Antibody Fv substitutions against the ribonuclease P protein component

The target was the ribonuclease P protein component of Streptococcus pyogenes serotype M1: MKKTYRVKREKDFQAIFKDGKSTANRKFVIYHLNRGQDHFRVGISVGKKIGNAVTRNAVKRKIRHVIMALGHQLKSEDFVVIARKGVESLEYQELQQNLHHVLKLAQLLEKGFESEEKH

The starting Fv, numbered sequentially along each chain, was: VH: EVQLVQSGAEVKKPGSSVKVSCKASGGIFEDYAFSWVRQAPGQGLEWMGGINLLLDTTNYAQKFQGRVTITADESTSTAYMELSSLRSEDTAVYYCARRNLVNPGDSGSWGQGTLVTVSS VL: NFMLTQPHSVSESPGKTVTISCTRSSGSIGDYFVYWYQQRPGSAPTTVIYRDDQRPSGVPDRFSGSIDSSSNSASLTISGLKTEDEADYYCQSYDDKGWYAVFGGGTKLTVL

Predicted starting complex, target first:
């Protein structure tokens, strides 16, 4: 994932957590904040409770894959994807469905993709 | 309403350790951050450290670094604070408090406090 | 690190309004949430303001919180003072990284 699509600075994370909205389902929590930018930026948090380094990196890779596949369908906001316990047991398609679902609940998907969207 | 129930008062000798528990009810345990705050007699509130269960991070105040350990057990919905190498200056009421990191409408809560007395 | 400075004490008559200040010594007060706690003698603290200006369920609307970026301070305002408001009040915020909490020194409110 290119650095321009990542939330990098501690102050940017804090702004999202302070001023942003939170939305959750059973597998993910999304914090998001519109800062008047031209494209999305994403941070991914997979804590040690999820598993060892191999497991955490596998989960992060799957999340990144889903986010990059959505691409321009994502609204131009900063958001943080926080994995909940149980995400590590999901195969890619199930993880994709759960992440897509919480992004839709967070209203982070651009209008007009209903005919081609996977929900 | 969310409640935090702490373990009972303890009397300890200098040089020993104390471990205070904080059992939570209500909400999803892992959606919270827990703080440990102490209050010596006649003094104000002093933050000792905290655990963020959503982001899986733990932070300690510099004053207590090396003496304090904060942990949590999801299976019992209980947070813990252990303070080692106790001295008389550690005599205080120890509070746990939590705040919801997912639901901004949940204002959080405080435990009832645990008196720890350190005396010879 | 930084400090949160509160007046040591304030007093006011029933029915009047009091404002308790909380001034941040370095970094911006607006970058991190400010919390206000009430502590009556012999009791645990309770939250009266969270996330700068939000009231918990059960806290009267005469309690309000505000942020003033120009003075780098937060304020707790209590209008229509009642004798039951007599307590110690603490502000709390976070360091520049959001990792460490810091409490103000506390303010004793006397309702005369």
């Amino acid at each position: 994932m290119k650095k321009t699509y990542r939330v990098k600075r501690e102050k940017d994370f804090q702004a999202i957590f302070k001023d942003g909205k939170s939305t959750a389902n059973r597998k993910f929590v999304i914090y998001h904040l519109n800062r008047g930018q031209d494209h999305f930026r994403v941070g991914i948090s997979v804590g040690k409770k999820i598993g060892n380094a191999v497991t955490r990196n596998a989960v992060k890779r799957k999340i990144r894959h889903v986010i990059m596949a959505l691409g321009h369908q994502l609204k131009s906001e900063d958001f943080v994807v926080i994995a909940r316990k149980g995400v590590e047991s999901l195969e890619y398609q199930e993880l994709q469905q759960n992440l897509h679902h919480v992004l839709k609940l967070a209203q982070l998907l651009e209008k007009g993709f209903e005919s081609e969207e996977k929900h | 309403e969310v409640q935090l129930v702490q373990s009972g008062a303890e009397v300890k000798k200098p040089g020993s350790s104390v471990k205070v528990s904080c059992k939570a009810s209500g909400g999803i345990f892992e959606d919270y951050a827990f703080s440990w705050v102490r209050q010596a007699p006649g003094q104000g509130l002093e933050w000792m450290g905290g655990i963020n269960l959503l982001l899986d991070t733990t932070n300690y105040a510099q004053k207590f670094q090396g003496r304090v350990t904060i942990t949590a057990d999801e299976s019992t919905s209980t947070a813990y604070m252990e303070l080692s190498s106790l001295r008389s200056e550690d005599t205080a009421v120890y509070y746990c408090a939590r705040r919801n990191l997912v639901n901004p409408g949940d204002s959080g809560s405080w435990g009832q406090g645990t008196l720890v007395t350190v005396s010879s | 690190n930084f400090m949160l400075t509160q007046p040591h004490s304030v007093s006011e008559s029933p029915g009047k309004t009091v404002t308790i200040s909380c001034t941040r010594s370095s970094g911006s007060i607006g970058d991190y949430f400010v919390y206000w706690y009430q502590q009556r003698p012999g009791s645990a603290p309770t939250t009266v303001i969270y996330r700068d200006d939000q009231r918990p369920s059960g806290v009267p609307d005469r309690f309000s919180g505000s942020i003033d970026s120009s003075s780098n301070s937060a304020s707790l305002t209590i209008s229509g003072l009642k004798t039951e408001d007599e307590a110690d009040y603490y502000c709390q915020s976070y360091d520049d990284k959001g990792w460490y909490a810091v409490f103000g020194g506390g303010t004793k409110l006397t309702v005369l």

Nothing was measured in a laboratory: every structure was predicted, and every effect was judged from the computed interface.

Trial 1. The starting Fv, our first template, received VH V102T and VL D31E. VH Val102 had rested against target Val29 and hydrogen-bonded through its backbone to target Ser22, while VL Asp31 had grazed target Lys11 and Lys18. Predicted binding was much weaker, and the template was kept. Both new residues preserved those contacts, so the contacts did not explain the loss. A threonine hydroxyl may have been costly beside nonpolar Val29, but the two substitutions were not separated.

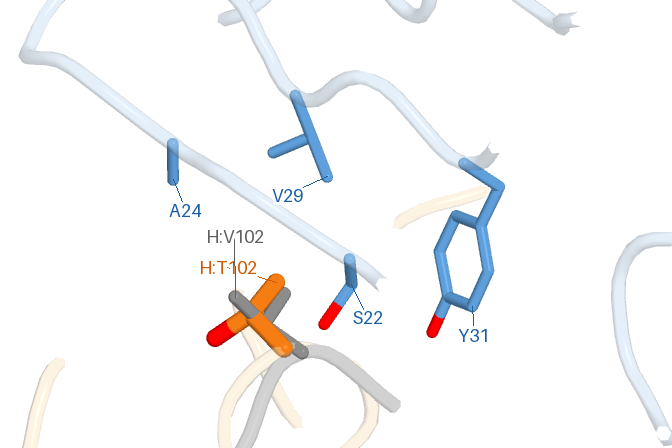
VH V102T near target Ser22, Ala24, Val29 and Tyr31, with the old side chain gray, the new one orange and target residues blue. These views use one predicted model apiece and draw its polar contacts as dashes; the text goes by what most predictions agree on, which may be fewer bonds.

Trial 2. Next came VH P104K and VL Y32F. The proline had brushed target Ser22, and the tyrosine had lain against target Gln14. Predicted affinity hardly moved, so neither was retained. VH Lys104 reached the backbone of target Phe17 and Gly20, and VL Phe32 still met Gln14. Losses elsewhere, including packing by VH Asp56, may have offset the new hydrogen bonds.

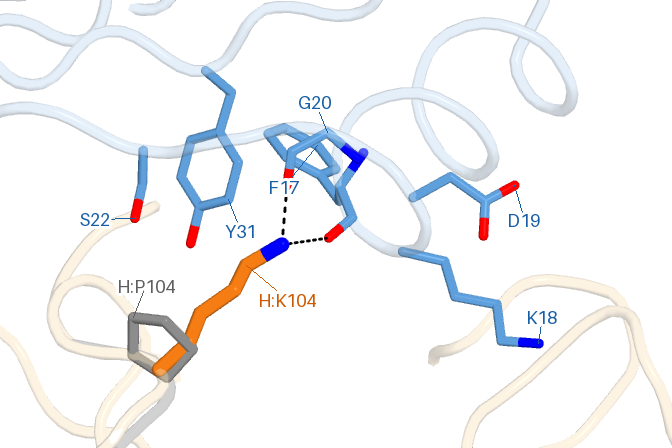
VH P104K with target Phe17, Lys18, Gly20 and Ser22.

Trial 3. VH G105T and S107P altered two CDR-H3 residues that had no consistent contact with the target. The calculation was indifferent, and the template stood. Neither new side chain engaged the target, suggesting that this stretch of the loop could accept some added bulk and rigidity.

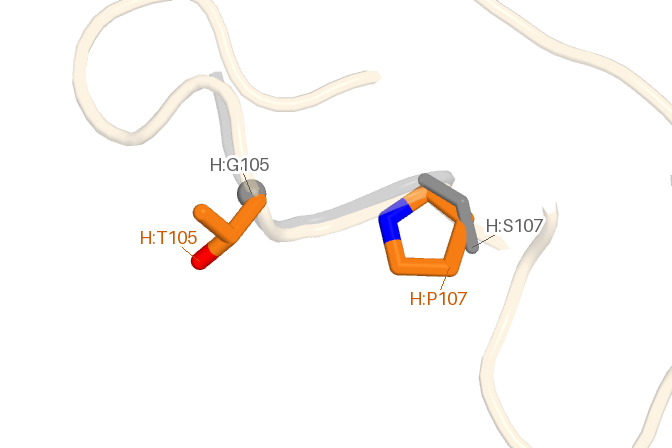
VH G105T and S107P, with no target residue near enough to draw.

Trial 4. VH P104K was combined with VL G30A and K97R. The proline had skimmed target Ser22, while the backbones of VL Gly30 and Lys97 had hydrogen-bonded to target Lys18 and Gln14, respectively. Predicted binding was essentially unchanged, and the set was dropped. VL Arg97 formed a salt bridge with target Glu10, but both backbone bonds disappeared and VL Asp96 came near that same glutamate. Gains and penalties plausibly cancelled.

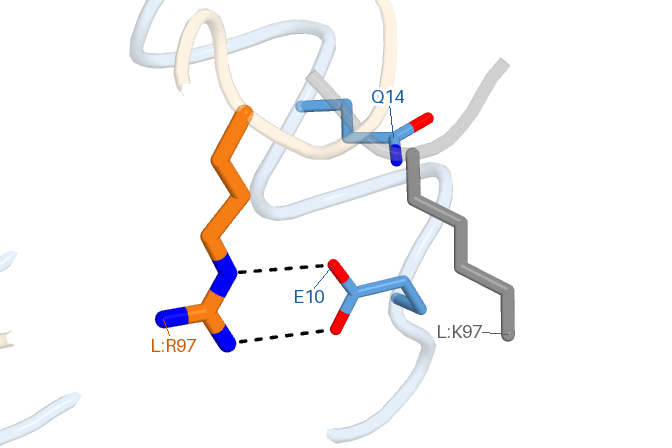
VL K97R with target Glu10 and Gln14, the old binder overlaid on the new pose.

Trial 5. VH V102Y replaced the valine that met target Ser22 and Val29, and VL G98Q replaced a glycine at the edge of target Gln14. The calculation strongly disfavored the pair, which was discarded. The Fv could not be placed reliably, so no new contacts could be read. An aromatic ring may have been too large for the valine's site, although losing the glycine could also have distorted CDR-L3.

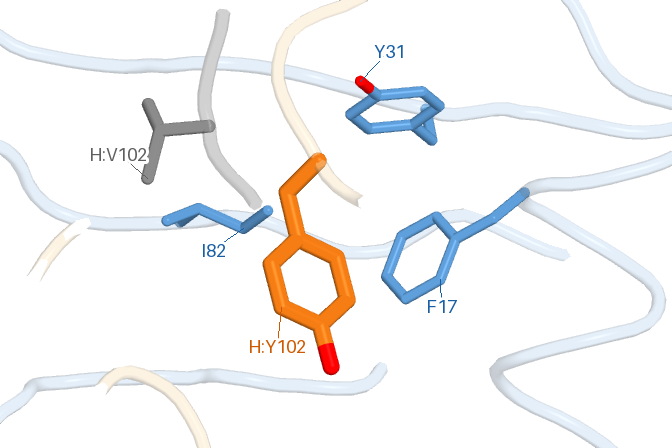
VH V102Y with target Phe17, Tyr31 and Ile82, the old binder overlaid on the new pose.

Trial 6. VL S28I and D31S both fell in CDR-L1, where Ser28 had no lasting partner and Asp31 had lightly touched target Lys11 and Lys18. Predicted affinity stayed level, leaving the template in place. VL Ile28 remained off the target, and VL Ser31 just reached Lys18. The negative charge therefore seemed dispensable, despite the two nearby lysines.

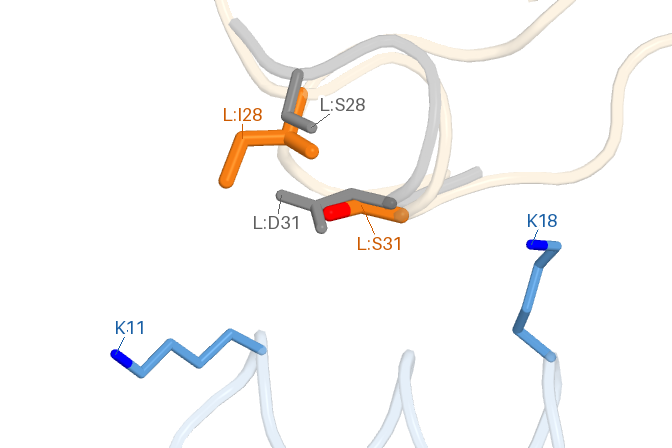
VL D31S and S28I with target Lys11 and Lys18.

Trial 7. VH D56E was paired with VH V102Q. Asp56 had fitted against target Gly47 and Lys48 and hydrogen-bonded to the backbone of Lys48 and Lys49; Val102 had contacted target Ser22 and Val29. Predicted affinity decreased sharply, and neither substitution was kept. No trustworthy binding arrangement emerged. An extra methylene could have moved the carboxylate off its backbone partners, or a longer, polar glutamine could have suited Val29 poorly.

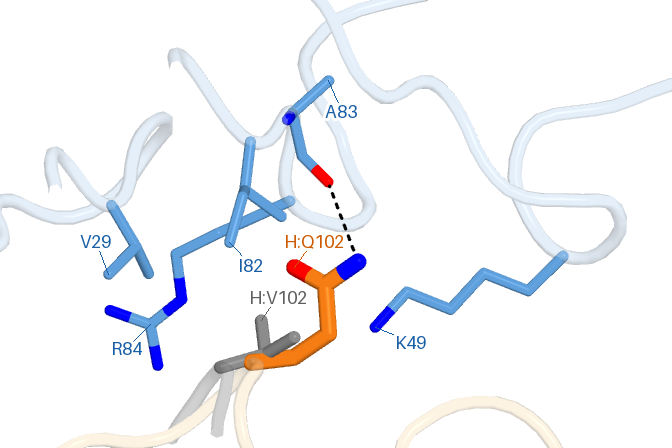
VH V102Q with target Val29, Lys49, Ile82 and Arg84, the old binder overlaid on the new pose.

Trial 8. VH L55M changed a leucine nestled against target Phe17 and Ile82, and VL D31Y changed the aspartate bordering target Lys11 and Lys18. The pair was expected to reduce affinity and was set aside. Methionine kept both partners and added target Ser45, while tyrosine lay against target Lys11 and Gln14 and bonded to the Lys11 backbone. However, VH Asp56 lost its packing and VH Glu74 its salt bridge. Those losses had also occurred in neutral trials, so the cause remained unclear.

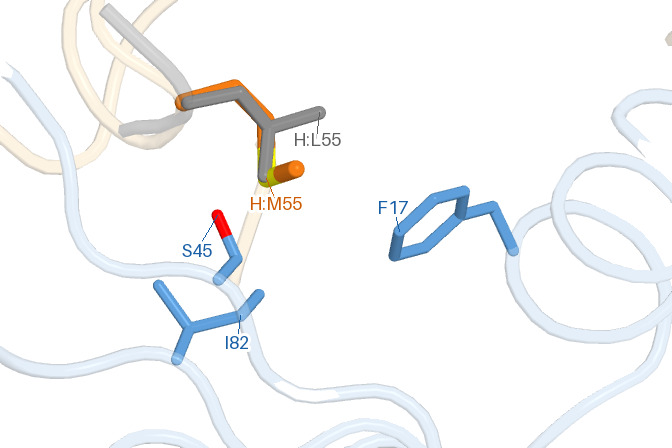
VH L55M with target Phe17, Ser45 and Ile82.

Trial 9. VH D31N and VL F33S replaced an aspartate salt-bridged to target Arg84 and a phenylalanine lying against target Lys18. Computed binding was about as strong as before, and the template was unchanged. VH Asn31 hydrogen-bonded to Arg84, while VL Ser33 only grazed Lys18. VH Glu30 gained a salt bridge with target Lys49, perhaps compensating for the lost charge pair and for lost VL backbone bonds.

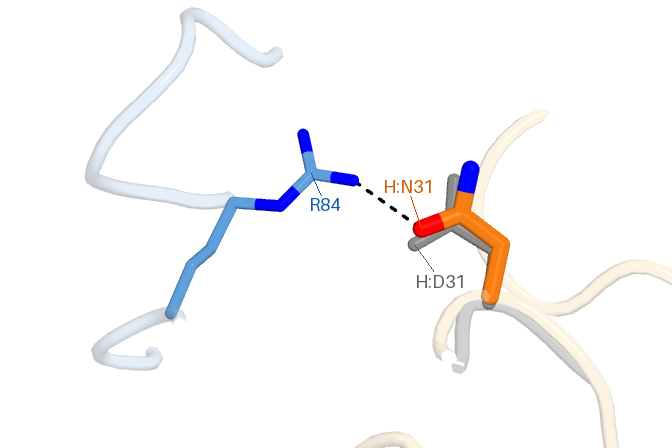
VH D31N with target Arg84.

Trial 10. VL Y32Q, F33S and K97R were made together. Tyr32 had leaned on target Gln14, Phe33 had leaned on target Lys18, and the Lys97 backbone had bonded to Gln14. Predicted binding was much stronger, and this variant became the template. VL Gln32 now hydrogen-bonded to Gln14, Arg97 kept the backbone bond, and Ser33 had little contact with Lys18. VH Leu54 also gained packing against target Val29. Pairing two glutamine amides offered a plausible explanation, though no single substitution could be credited.

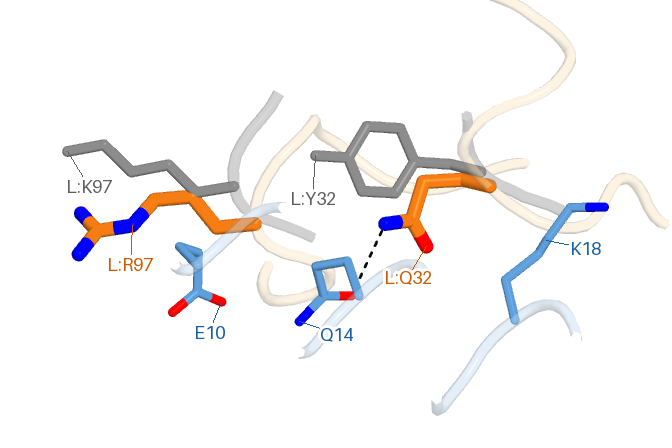
VL K97R and Y32Q with target Glu10, Gln14 and Lys18.

Trial 11. VH L54F and V102F changed two residues that shared target Val29, with Leu54 also touching target Ile82 and Val102 bonding to target Ser22. A large decrease in predicted affinity followed, so the template stayed. The modelled complex was too uncertain for contacts to be assigned. The rings may have crowded a surface better suited to smaller aliphatic side chains.

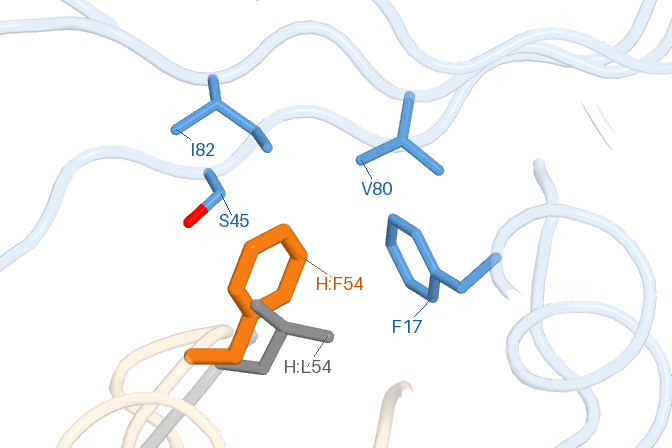
VH L54F with target Phe17, Ser45, Val80 and Ile82, the old binder overlaid on the new pose.

Trial 12. VL S28D accompanied two reversions, VL Q32Y and R97K. Ser28 had no regular target contact, whereas Gln32 and the Arg97 backbone had both hydrogen-bonded to target Gln14. The calculation disfavored this set, and it was not adopted. Asp28 found no partner, Lys97 kept the backbone bond and touched target Glu10, and Tyr32 merely rested on Gln14. This supported a role for the glutamine's hydrogen bond without isolating it.

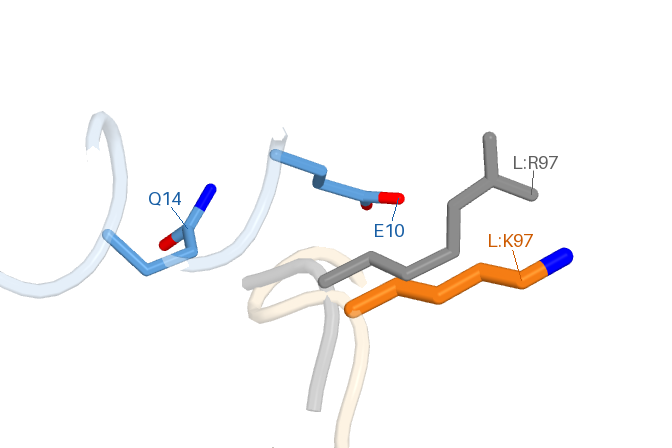
VL R97K with target Glu10 and Gln14.

Trial 13. VH D31N returned alongside VH L101M. The aspartate had paired with target Arg84, and the leucine backbone had bonded to target Tyr31. No appreciable change in affinity was predicted, and neither was carried forward. Asn31 hydrogen-bonded to Arg84, and Met101 kept the backbone bond. Apparently a neutral partner sufficed for the arginine, and the main-chain contact did not require leucine.

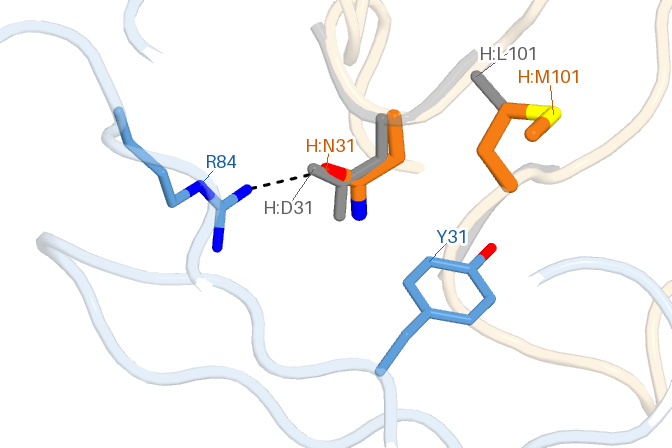
VH L101M and D31N with target Tyr31 and Arg84.

Trial 14. VH G105D replaced a glycine without a stable target contact, and VL R97S replaced the arginine whose backbone bonded to target Gln14. Predicted binding was weaker, so the template was retained. Asp105 stayed unengaged and Ser97 kept the backbone bond, but VL Gln32 lost its hydrogen bond to Gln14. The cost may thus have been indirect, arising from a shift in the loops caused by either substitution.

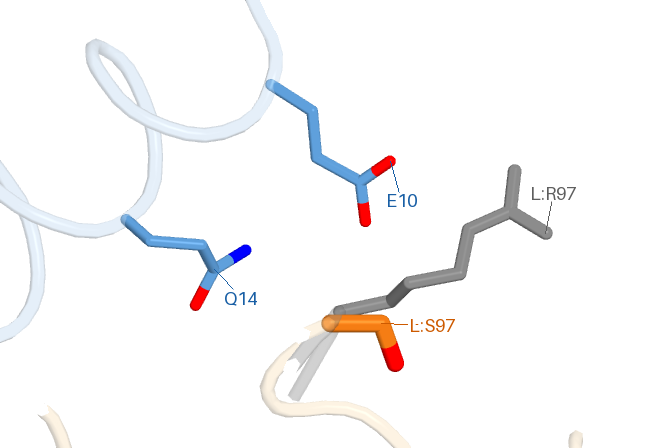
VL R97S with target Glu10 and Gln14.

Trial 15. VH P104K and VL G30A were tried on the current template, where the proline only brushed target Ser22 and the glycine target Lys18. Predicted affinity increased slightly, and both entered the template. VH Lys104 hydrogen-bonded to the backbone of target Phe17, Lys18 and Gly20, and the VL Ala30 backbone bonded to Lys18. The ammonium group probably suited carbonyls exposed at the end of that target helix. Both substitutions had appeared in neutral trial 4, so any benefit seemed to depend on context.

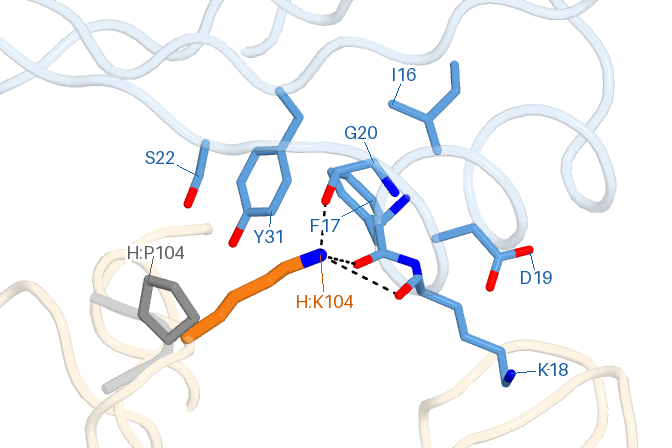
VH P104K with target Phe17, Lys18, Gly20, Ser22 and Tyr31.

Trial 16. VL Q54K, Y94S and W99R came next. Of the old residues, only Trp99 had a steady target contact, a faint one with Glu10. The calculation slightly favored the trio, which joined the template. None of the new residues engaged the target consistently, although VH Asp56 regained packing on target Lys49 and VH Lys104 settled against target Tyr31. The small gain was presumably indirect.

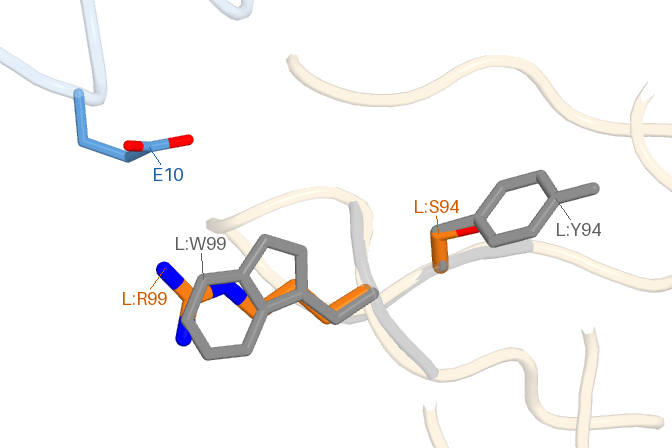
VL W99R and Y94S with target Glu10.

Trial 17. VL A30R, D31S and R97K were combined. The Ala30 backbone had bonded to target Lys18, Asp31 had skirted target Lys11 and Lys18, and Arg97 had touched target Glu10 while its backbone bonded to Gln14. Predicted affinity held steady, and the template did too. Arg30 and Lys97 reproduced their predecessors' contacts, and Ser31 grazed Lys18. Bonds made by the main chain apparently tolerated these side-chain exchanges.

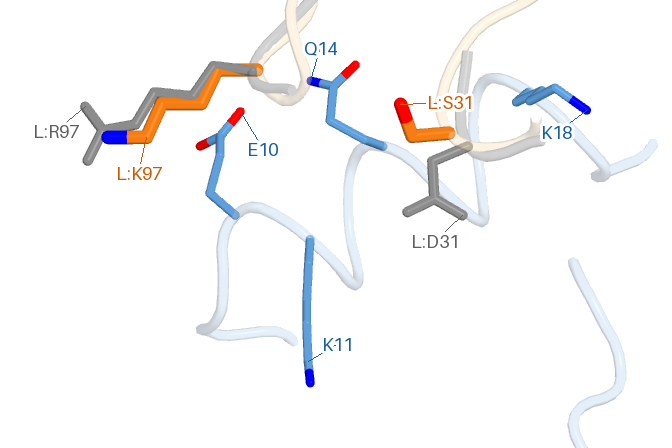
VL R97K and D31S with target Glu10, Lys11, Gln14 and Lys18.

Trial 18. VH D31E and L53Y altered the salt-bridge partner of target Arg84 and a leucine whose backbone bonded to target Lys49. Together they were expected to reduce affinity and were not kept. Both interactions survived, but neighboring VH Leu54 lost its packing on target Val29 and Tyr31, and VH Asp56 its packing on Lys49. One or both larger side chains may have displaced CDR-H2.

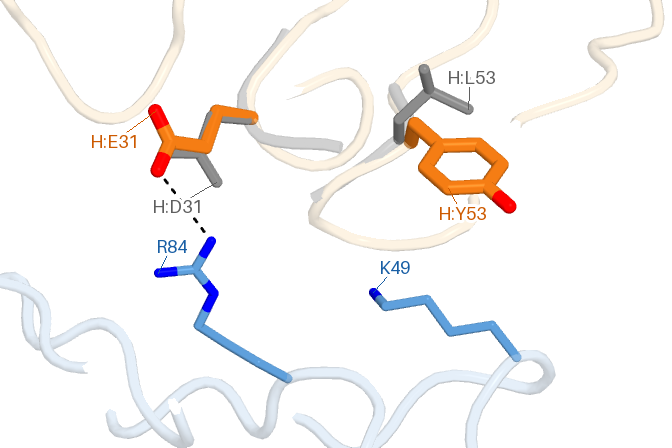
VH D31E and L53Y with target Lys49 and Arg84.

The best design overall was the template from trial 16, with much stronger predicted binding than the start. It carried VH P104K and VL G30A, Y32Q, F33S, Q54K, Y94S, K97R and W99R.

Its sequence was: VH: EVQLVQSGAEVKKPGSSVKVSCKASGGIFEDYAFSWVRQAPGQGLEWMGGINLLLDTTNYAQKFQGRVTITADESTSTAYMELSSLRSEDTAVYYCARRNLVNKGDSGSWGQGTLVTVSS VL: NFMLTQPHSVSESPGKTVTISCTRSSGSIADQSVYWYQQRPGSAPTTVIYRDDKRPSGVPDRFSGSIDSSSNSASLTISGLKTEDEADYYCQSSDDRGRYAVFGGGTKLTVL

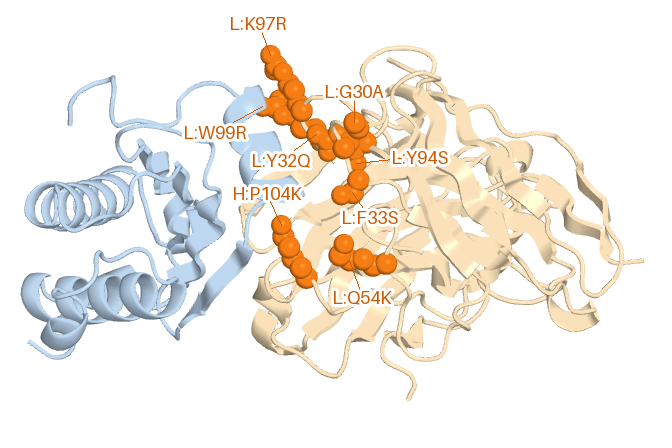
The whole final complex, with the target pale blue, the binder pale orange and side chains that differ from the start as orange spheres.

Against this target, the predictions favored an aliphatic core in VH: Leu54 against target Val29, Tyr31 and Ile82, Leu55 against target Phe17 and Ile82, and Val102 against target Val29. Around it, they favored a short carboxylate at VH 56 for the backbone of target Lys48 and Lys49 and, more tentatively, lysine at VH 104 for the backbone of target Phe17, Lys18 and Gly20. The main chain of VH 53, 101 and 102 supplied further hydrogen bonds, and either aspartate or asparagine at VH 31 served target Arg84.

In VL, the calculation favored designs with Gln32 hydrogen-bonded to target Gln14 over those with an aromatic ring there. VL Asp52, which was never varied, formed a salt bridge with target Lys18. VL 30 and 97 bonded through their backbones, with alanine or arginine accepted at 30 and a long basic residue at 97, near target Glu10.

The predictions argued most strongly against polar or aromatic replacements for VH Val102: every such variant was heavily disfavored, though each carried a second substitution. With the same caveat, they discouraged rings at VH 53 and 54, methionine at VH 55, glutamate at VH 31 or 56, larger residues at VL 31 and serine at VL 97. Added contacts alone did not guarantee stronger predicted binding; the favored designs kept the aliphatic core intact and matched the polar groups around it.